User: The target is a bacterial polymerase beta nucleotidyltransferase domain-containing protein: MKKMPLQPAELEQVLYVFKQYPMVLNATLFGSRAKGTHTERSDIDIALTGPIDALNAEAIAAELEELPLPYRFDVQALNSITYEPLLEHIKRVGIEIYSRLS

The starting design is a 63-residue minibinder: MTPEEEAIEMIIERAKTLKILLEMLARSSDGMNRKYLILAIRVVIREIQRIIRYELLGEPNSR

Here is the predicted structure of the unmutated complex.
Amino acid sequence: MKKMPLQPAELEQVLYVFKQYPMVLNATLFGSRAKGTHTERSDIDIALTGPIDALNAEAIAAELEELPLPYRFDVQALNSITYEPLLEHIKRVGIEIYSRLS
Amino acid sequence: MTPEEEAIEMIIERAKTLKILLEMLARSSDGMNRKYLILAIRVVIREIQRIIRYELLGEPNSR
């Protein structure tokens, strides 16, 4: 299993954005970057848990795009995913990168 | 109807929604309303991309 595909300093910036959204309870990395099959141009795929909708998820993606990082982000609300093979993929290979404690 | 035909139909419906949102944006002059319209447009574009990825291309299993 591959380790985190983001450098610690990069991850810190991403986590700072999540912290600004109290409705975000957990964030999980998935897709080619979680599997280790990605290219430099692959999206960073993130699934969020919490009382969030698609507009919230996209607003977070837009804020991540403003970071000085060379990545594109695809951010989805987990509760909006109905495609079972994707849900199974996230469960199998997902890497939790953020958990809001409280 | 086949799964591929269903996926194409889902994309077509979202393309109709996208057209409507773009027409609204073109007529909008309120800065805050335009910001929300742009965000909604981004959501629809993402939905189309995901239908392509998951339903037509078979990700994640195809990668």
């Amino acid at each position: 299993m591959k380790k985190m595909p983001l450098q610690p300093a990069e991850l810190e910036q991403v986590l700072y954005v999540f912290k600004q959204y109290p409705m975000v309870l957990n964030a999980t990395l998935f897709g080619s970057r979680a599997k280790g099959t990605h290219t430099e141009r692959s999206d960073i795929d993130i699934a969020l848990t919490g009382p969030i909708d698609a507009l919230n998820a996209e607003a977070i993606a837009a804020e991540l795009e403003e970071l000085p990082l060379p990545y594109r982000f695809d951010v989805q609300a987990l509760n909006s995913i109905t495609y079972e093979p994707l849900l199974e993929h996230i469960k199998r290979v997902g890497i939790e990168i953020y958990s809001r404690l409280s | 109807m086949t799964p591929e035909e269903e996926a194409i139909e889902m994309i077509i419906e979202r393309a109709k929604t996208l057209k409507i949102l773009l027409e609204m944006l073109a007529r909008s002059s309120d800065g805050m309303n335009r910001k929300y319209l742009i965000l909604a447009i981004r959501v629809v574009i993402r939905e189309i991309q995901r239908i392509i990825r998951y339903e037509l291309l078979g990700e994640p299993n195809s990668r």

Where do they meet?

Model: All structures and outcomes here come from computed predictions, not from measured affinities. The binder's second helix lies against a target helix bearing A54, L55, E58 and E65, crosses strand residues including D45 and F73 to Q76, and reaches target Y83. The following binder loop lies by target L86 and H89.

User: What does R46E do to the binder?

Model: It is predicted to be very harmful. Binder R46 forms salt bridges with target E58 and D74 and hydrogen-bonds to the F73 backbone. With glutamate, no reliable pose emerges, plausibly because the acids repel it.

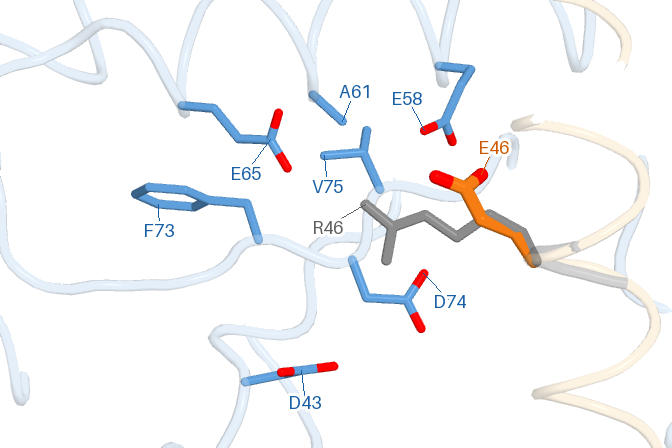
R46E overlaid on the earlier pose, with the old side chain gray, the new one orange, and target residues including E58, F73 and D74 blue. These views use one predicted model apiece and draw its polar contacts as dashes; the text goes by what most predictions agree on, which may be fewer bonds.

User: And P60V?

Model: This candidate ranks better and becomes the template for further substitutions. Valine keeps proline's packing against target L86 and H89 and adds P85. That extra nonpolar contact seems to outweigh two lost hydrogen bonds, from this position's backbone to target K35 and from binder Y54 to target Q76.

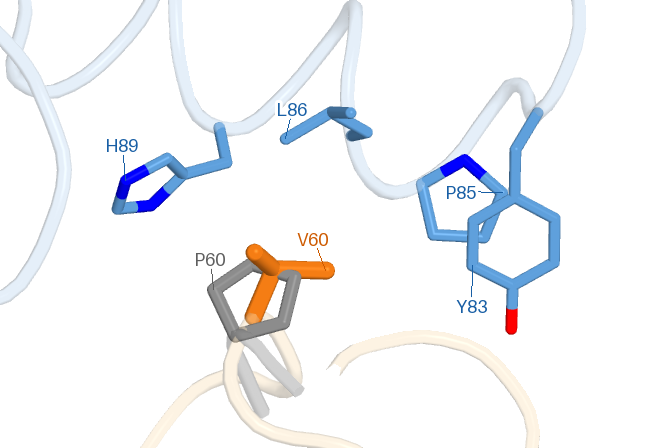
P60V beside target P85, L86 and H89.

User: What about R42K/R46I?

Model: Predicted binding is far weaker. In the template, both arginines pair with target E58 and E65, whereas this candidate cannot be placed with confidence. Removing the charge at binder position 46 is a likely cause, though R42K may contribute.

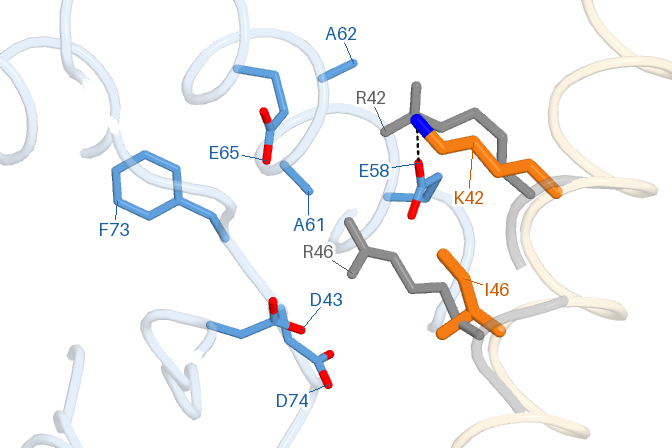
R42K/R46I near target E58, A62, E65 and F73.

User: How does A40I/R50I fare?

Model: It ranks far worse. Binder position 40 only grazes target L55 either way. Binder I50 rests against target Q76 and Y83 but lacks arginine's salt bridge to D74 and hydrogen bond to the V75 backbone, while binder R46 switches from target E65 to D74. The lost polar contacts probably matter most, although neither substitution is isolated.

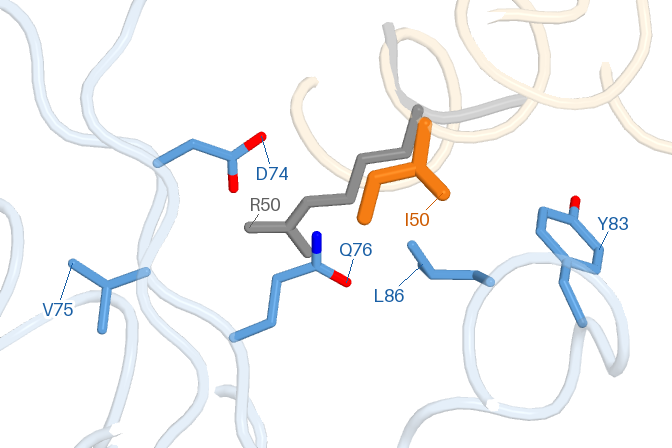
R50I with target D74, V75, Q76 and Y83.

User: What happens with V43L?

Model: It is predicted to be harmless, with no clear gain, so the template keeps valine. Both side chains cover target A54, L55 and E58, suggesting room for a slightly larger aliphatic group.

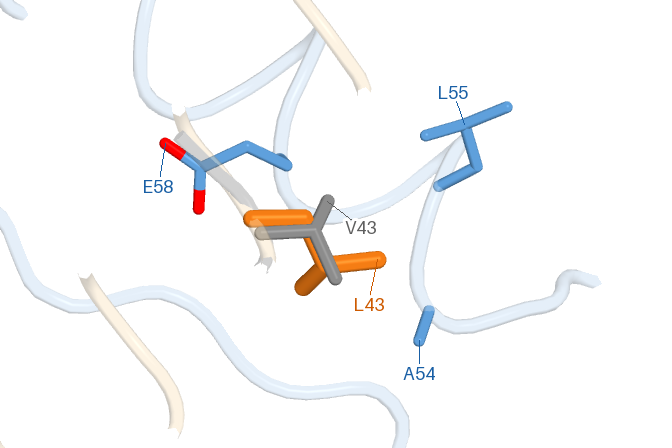
V43L against target A54, L55 and E58.

User: And V43L/Y54T?

Model: The pair is computed to be highly unfavorable, and no dependable pose is found. Since V43L alone is neutral, Y54T is the likely cause. Binder Y54 packs against target Y83 and L86, with a backbone hydrogen bond to Y83, and threonine is probably too short to fill that space.

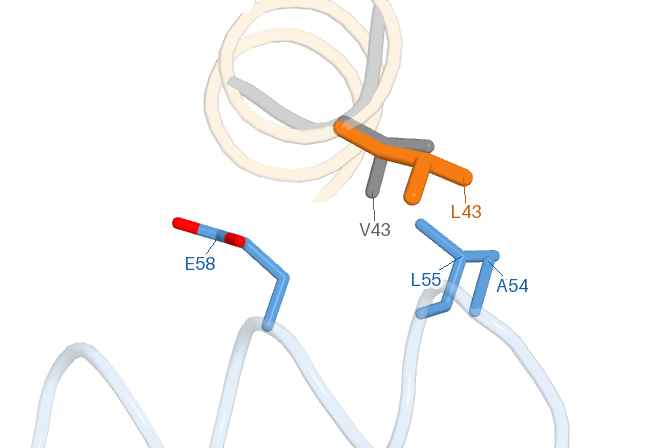
V43L overlaid on the earlier pose beside target A54, L55 and E58.

User: What about R46E/V60E?

Model: This is predicted to diminish binding sharply, leaving the binder's placement uncertain. One glutamate faces target E58 and E65, the arginine's former partners, and the other replaces valine's packing against target P85, L86 and H89. R46E is already damaging alone, so V60E's share is unknown.

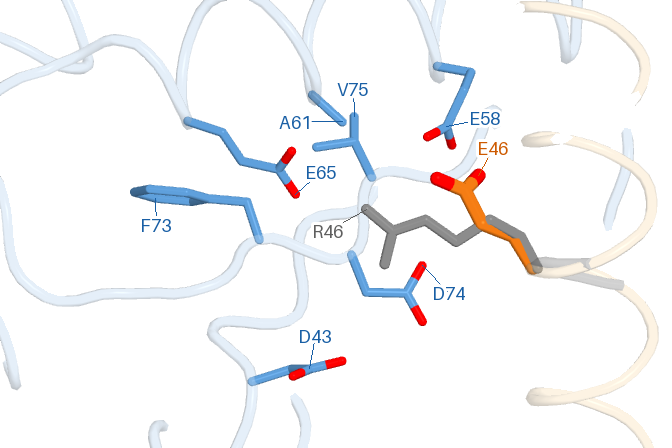
R46E superimposed on the earlier pose near target E58, E65 and D74.

User: How about V43L/R46K?

Model: Predicted binding is stronger, and both substitutions enter the template. Leucine keeps valine's contacts. Lysine retains the salt bridge to target E58 and the hydrogen bond to the F73 backbone, giving up the E65 bridge and the packing against E58. Because V43L alone changes little, the gain seems to need lysine, perhaps together with leucine, but the contacts do not explain it.

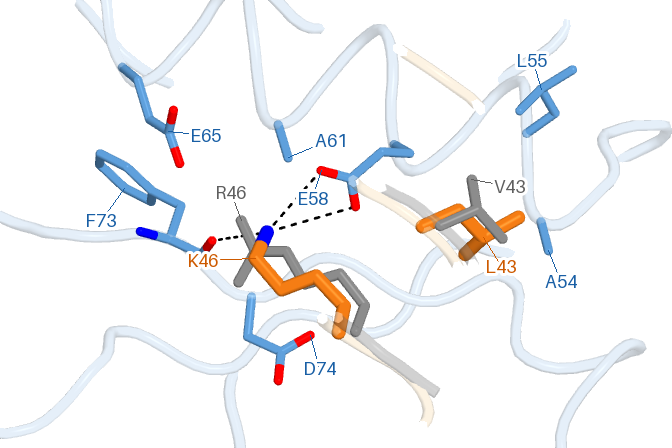
V43L/R46K with target A54, L55, E58, E65 and F73.

User: What does Y54L do?

Model: It is predicted to be very harmful. Leucine still meets target Y83 but loses tyrosine's contact with L86. Being hydrophobic is apparently not enough here, and spanning both residues may take the reach of an aromatic ring.

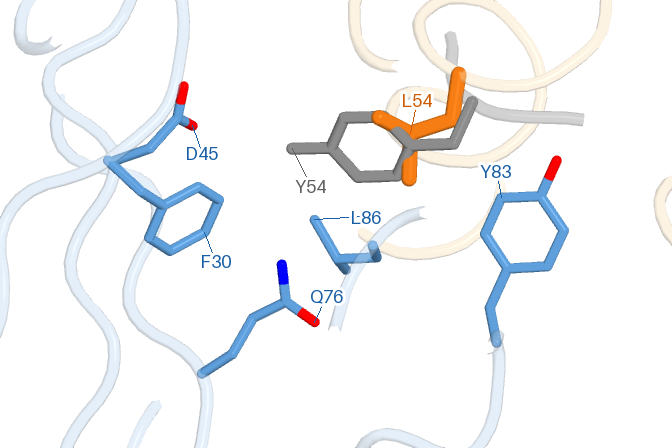
Y54L near target Q76, Y83 and L86.

User: And Q49E/V60F?

Model: That candidate ranks worse. Binder Q49 has no persistent partner, whereas E49 sits near the like charge of target D43. Phenylalanine keeps target L86 and H89 but trades P85 for F30 and G31, and binder E59 approaches target D45. Repulsion may outweigh the new packing and the hydrogen bonds that binder Y54 regains, but the two substitutions cannot be separated.

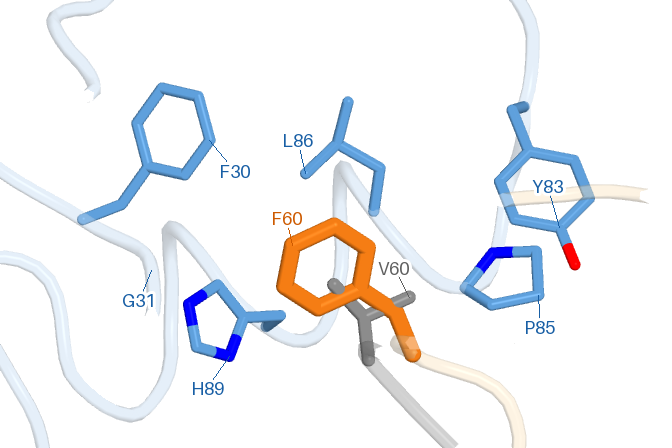
V60F among target F30, G31, P85, L86 and H89.

User: What comes of Y54A/S62T?

Model: Predicted binding is much weaker. Alanine gives up the packing against target Y83 and L86, threonine loses serine's faint contact with target K35 and R92, and binder V60 slips off target H89. Given the other substitutions at binder position 54, the missing ring is the likelier cause.

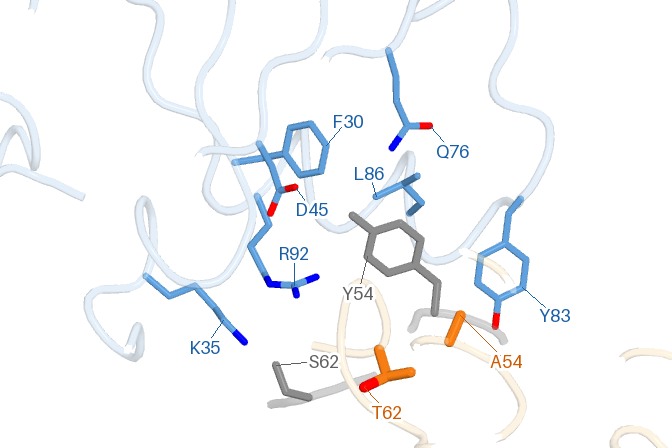
Y54A/S62T with target K35, Y83, L86 and R92.

User: And L43W/V60E?

Model: It is computed to be strongly unfavorable, with no trustworthy pose. Tryptophan may be too bulky for leucine's place against target A54, L55 and E58, while glutamate brings charge to valine's patch at target P85, L86 and H89. Either could be responsible.

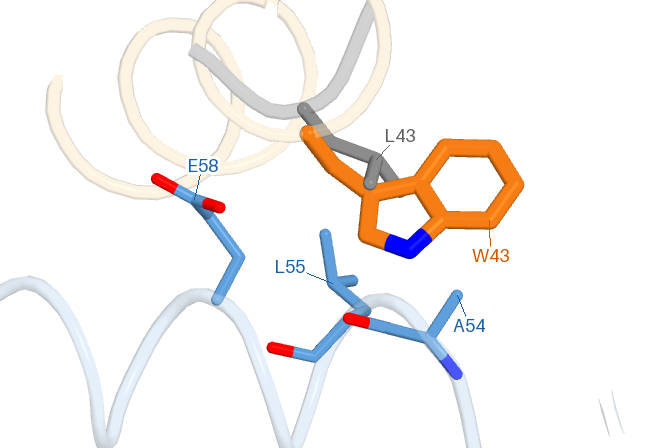
L43W overlaid on the earlier pose at target A54, L55 and E58.

User: How does A40R/R63N do?

Model: It is predicted to boost binding, and both substitutions join the template. Binder R40 packs against target L55, which alanine only brushes, presumably using the long hydrocarbon part of its side chain. Binder N63 lightly touches target K35, whereas R63 has no lasting contact. The added packing is a plausible explanation, but neither change is tested alone.

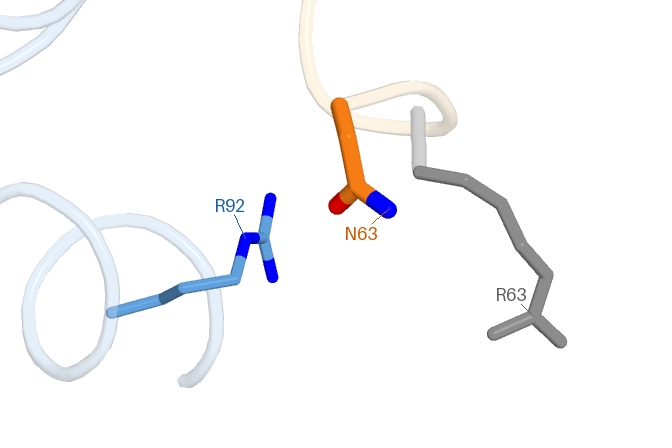
R63N with target R92.

User: What about E55M/N63W?

Model: It ranks about the same, so the template stands. Methionine lies against target Y83 just as glutamate does. Tryptophan adds packing with target F30, G31, S32 and H89 and a backbone hydrogen bond to K35. Binder Y54 also gains a hydrogen bond to target Q76, but binder V60 loses H89. Extra contacts evidently need not improve a design.

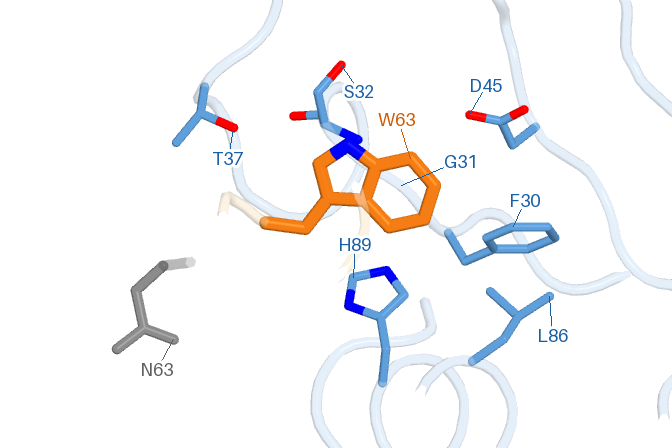
N63W near target F30, G31, S32 and H89, with the old binder overlaid on the new pose.

User: And L39M/E59S?

Model: The pair is predicted to diminish binding. Methionine keeps leucine's contacts with target L55, E58 and A59 and adds A62, while binder position 59 has no stable partner before or after. These contacts leave the decline unexplained.

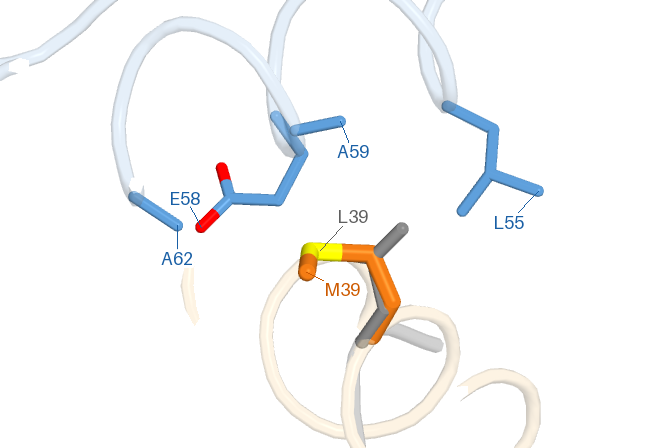
L39M against target L55, E58, A59 and A62.

User: What does R50Q/R53E do?

Model: It ranks far worse and yields no convincing pose. In the template, binder R50 pairs with target D74, and binder R53 with target D43, D45 and D74. Neutralizing one arginine and reversing the other's charge probably turns attraction to this acidic cluster into repulsion.

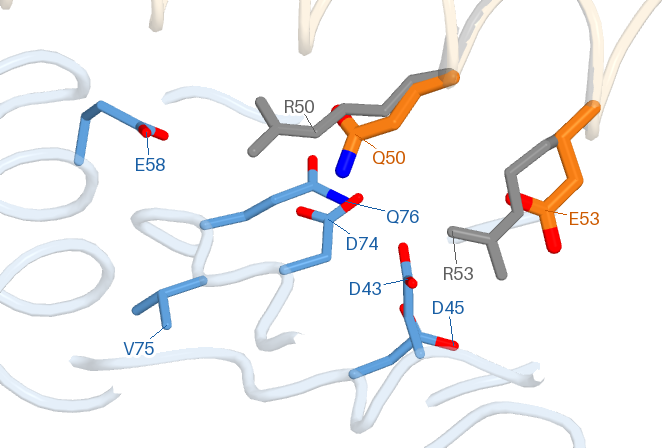
R50Q/R53E overlaid on the earlier pose by target D43, D45 and D74.

User: How about L43D?

Model: It is predicted to be severely harmful, and the binder has no well-defined placement. Aspartate likely forfeits leucine's nonpolar packing against target A54 and L55 while bringing a negative charge next to target E58.

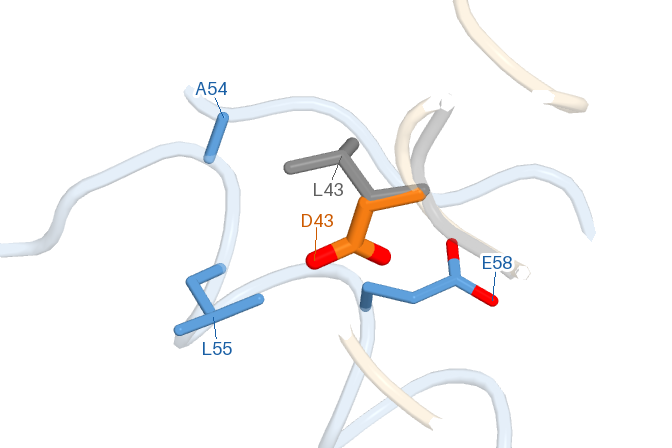
L43D superimposed on the earlier pose beside target A54, L55 and E58.

User: And L39Q/R50K?

Model: Predicted binding is far weaker, with no reliable complex. Glutamine puts a polar group where leucine meets target L55, E58 and A59. Lysine keeps the charge but may not reproduce arginine's simultaneous bonds to target D74 and the V75 backbone. The loss could come from either or both.

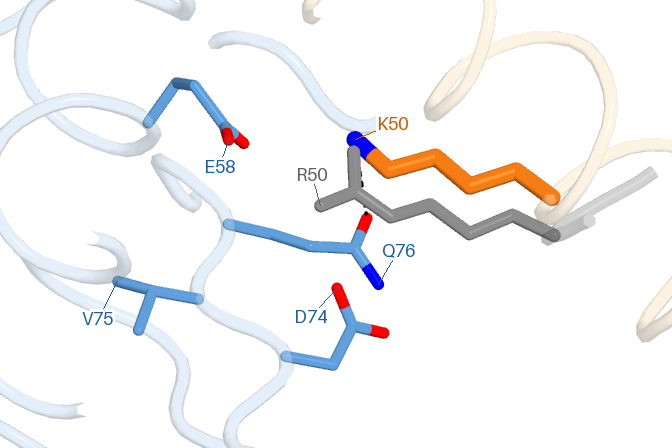
R50K near target D74, V75 and Q76.

User: What happens with V60P?

Model: The reversion is computed to be unfavorable, so valine stays. Proline keeps target L86 and H89 but loses P85, while binder Y54 recovers its hydrogen bond to target Q76. This mirrors P60V and supports the inference that the P85 contact is worth more.

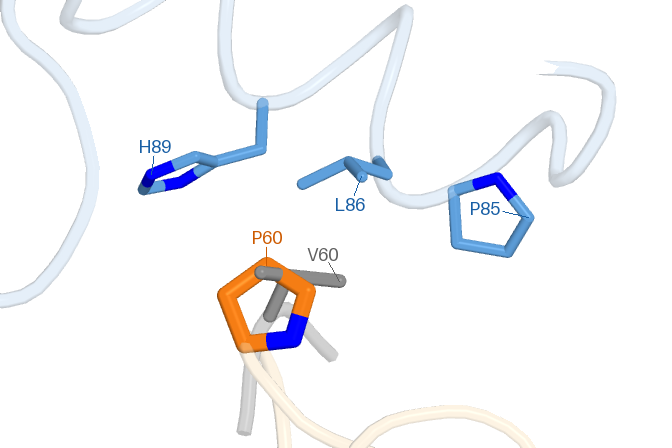
V60P beside target P85, L86 and H89.

User: Which design is best overall?

Model: The template carrying A40R/V43L/R46K/P60V/R63N, which ranks far better than the start and has a confidently predicted interface: MTPEEEAIEMIIERAKTLKILLEMLARSSDGMNRKYLILRIRLVIKEIQRIIRYELLGEVNSN

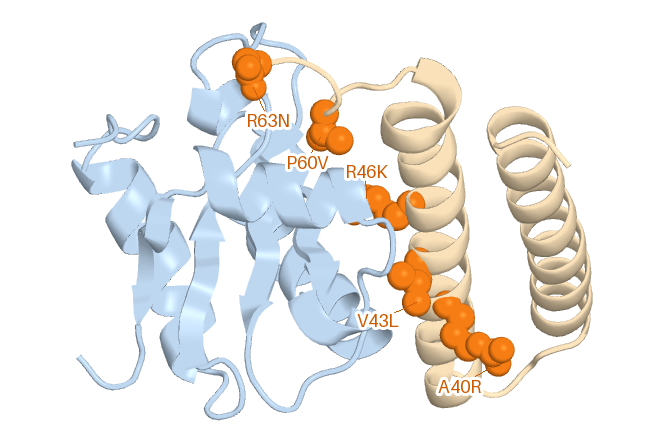
The final complex, with the target pale blue, the binder pale orange and side chains that differ from the start as orange spheres.

User: So what does this target want from a binder?

Model: The predictions favor a helix that presents positive charges to the target's acids. Binder R42 pairs with target E58 and E65, binder K46 with E58, binder R50 with D74, and binder R53 with D43, D45 and D74. K46 and R50 also hydrogen-bond to the target's strand backbone. Lysine suits position 46, but the candidates with lysine at 42 or 50, each carrying a second substitution, rank far worse.

They also favor nonpolar packing of the right size on either side of those charges. At one end, binder L39 and a leucine or valine at 43 cover the area around target L55, joined by binder Y36 and R40. At the other, binder Y54 spans target Y83 and L86, and binder V60 covers target P85, L86 and H89.

The predictions argue against acidic residues at binder positions 43 and 46 and against smaller side chains at 54. Less certainly, since the evidence comes from paired substitutions, they disfavor acids at 49, 53 and 60, tryptophan at 43, and replacing L39 or R50.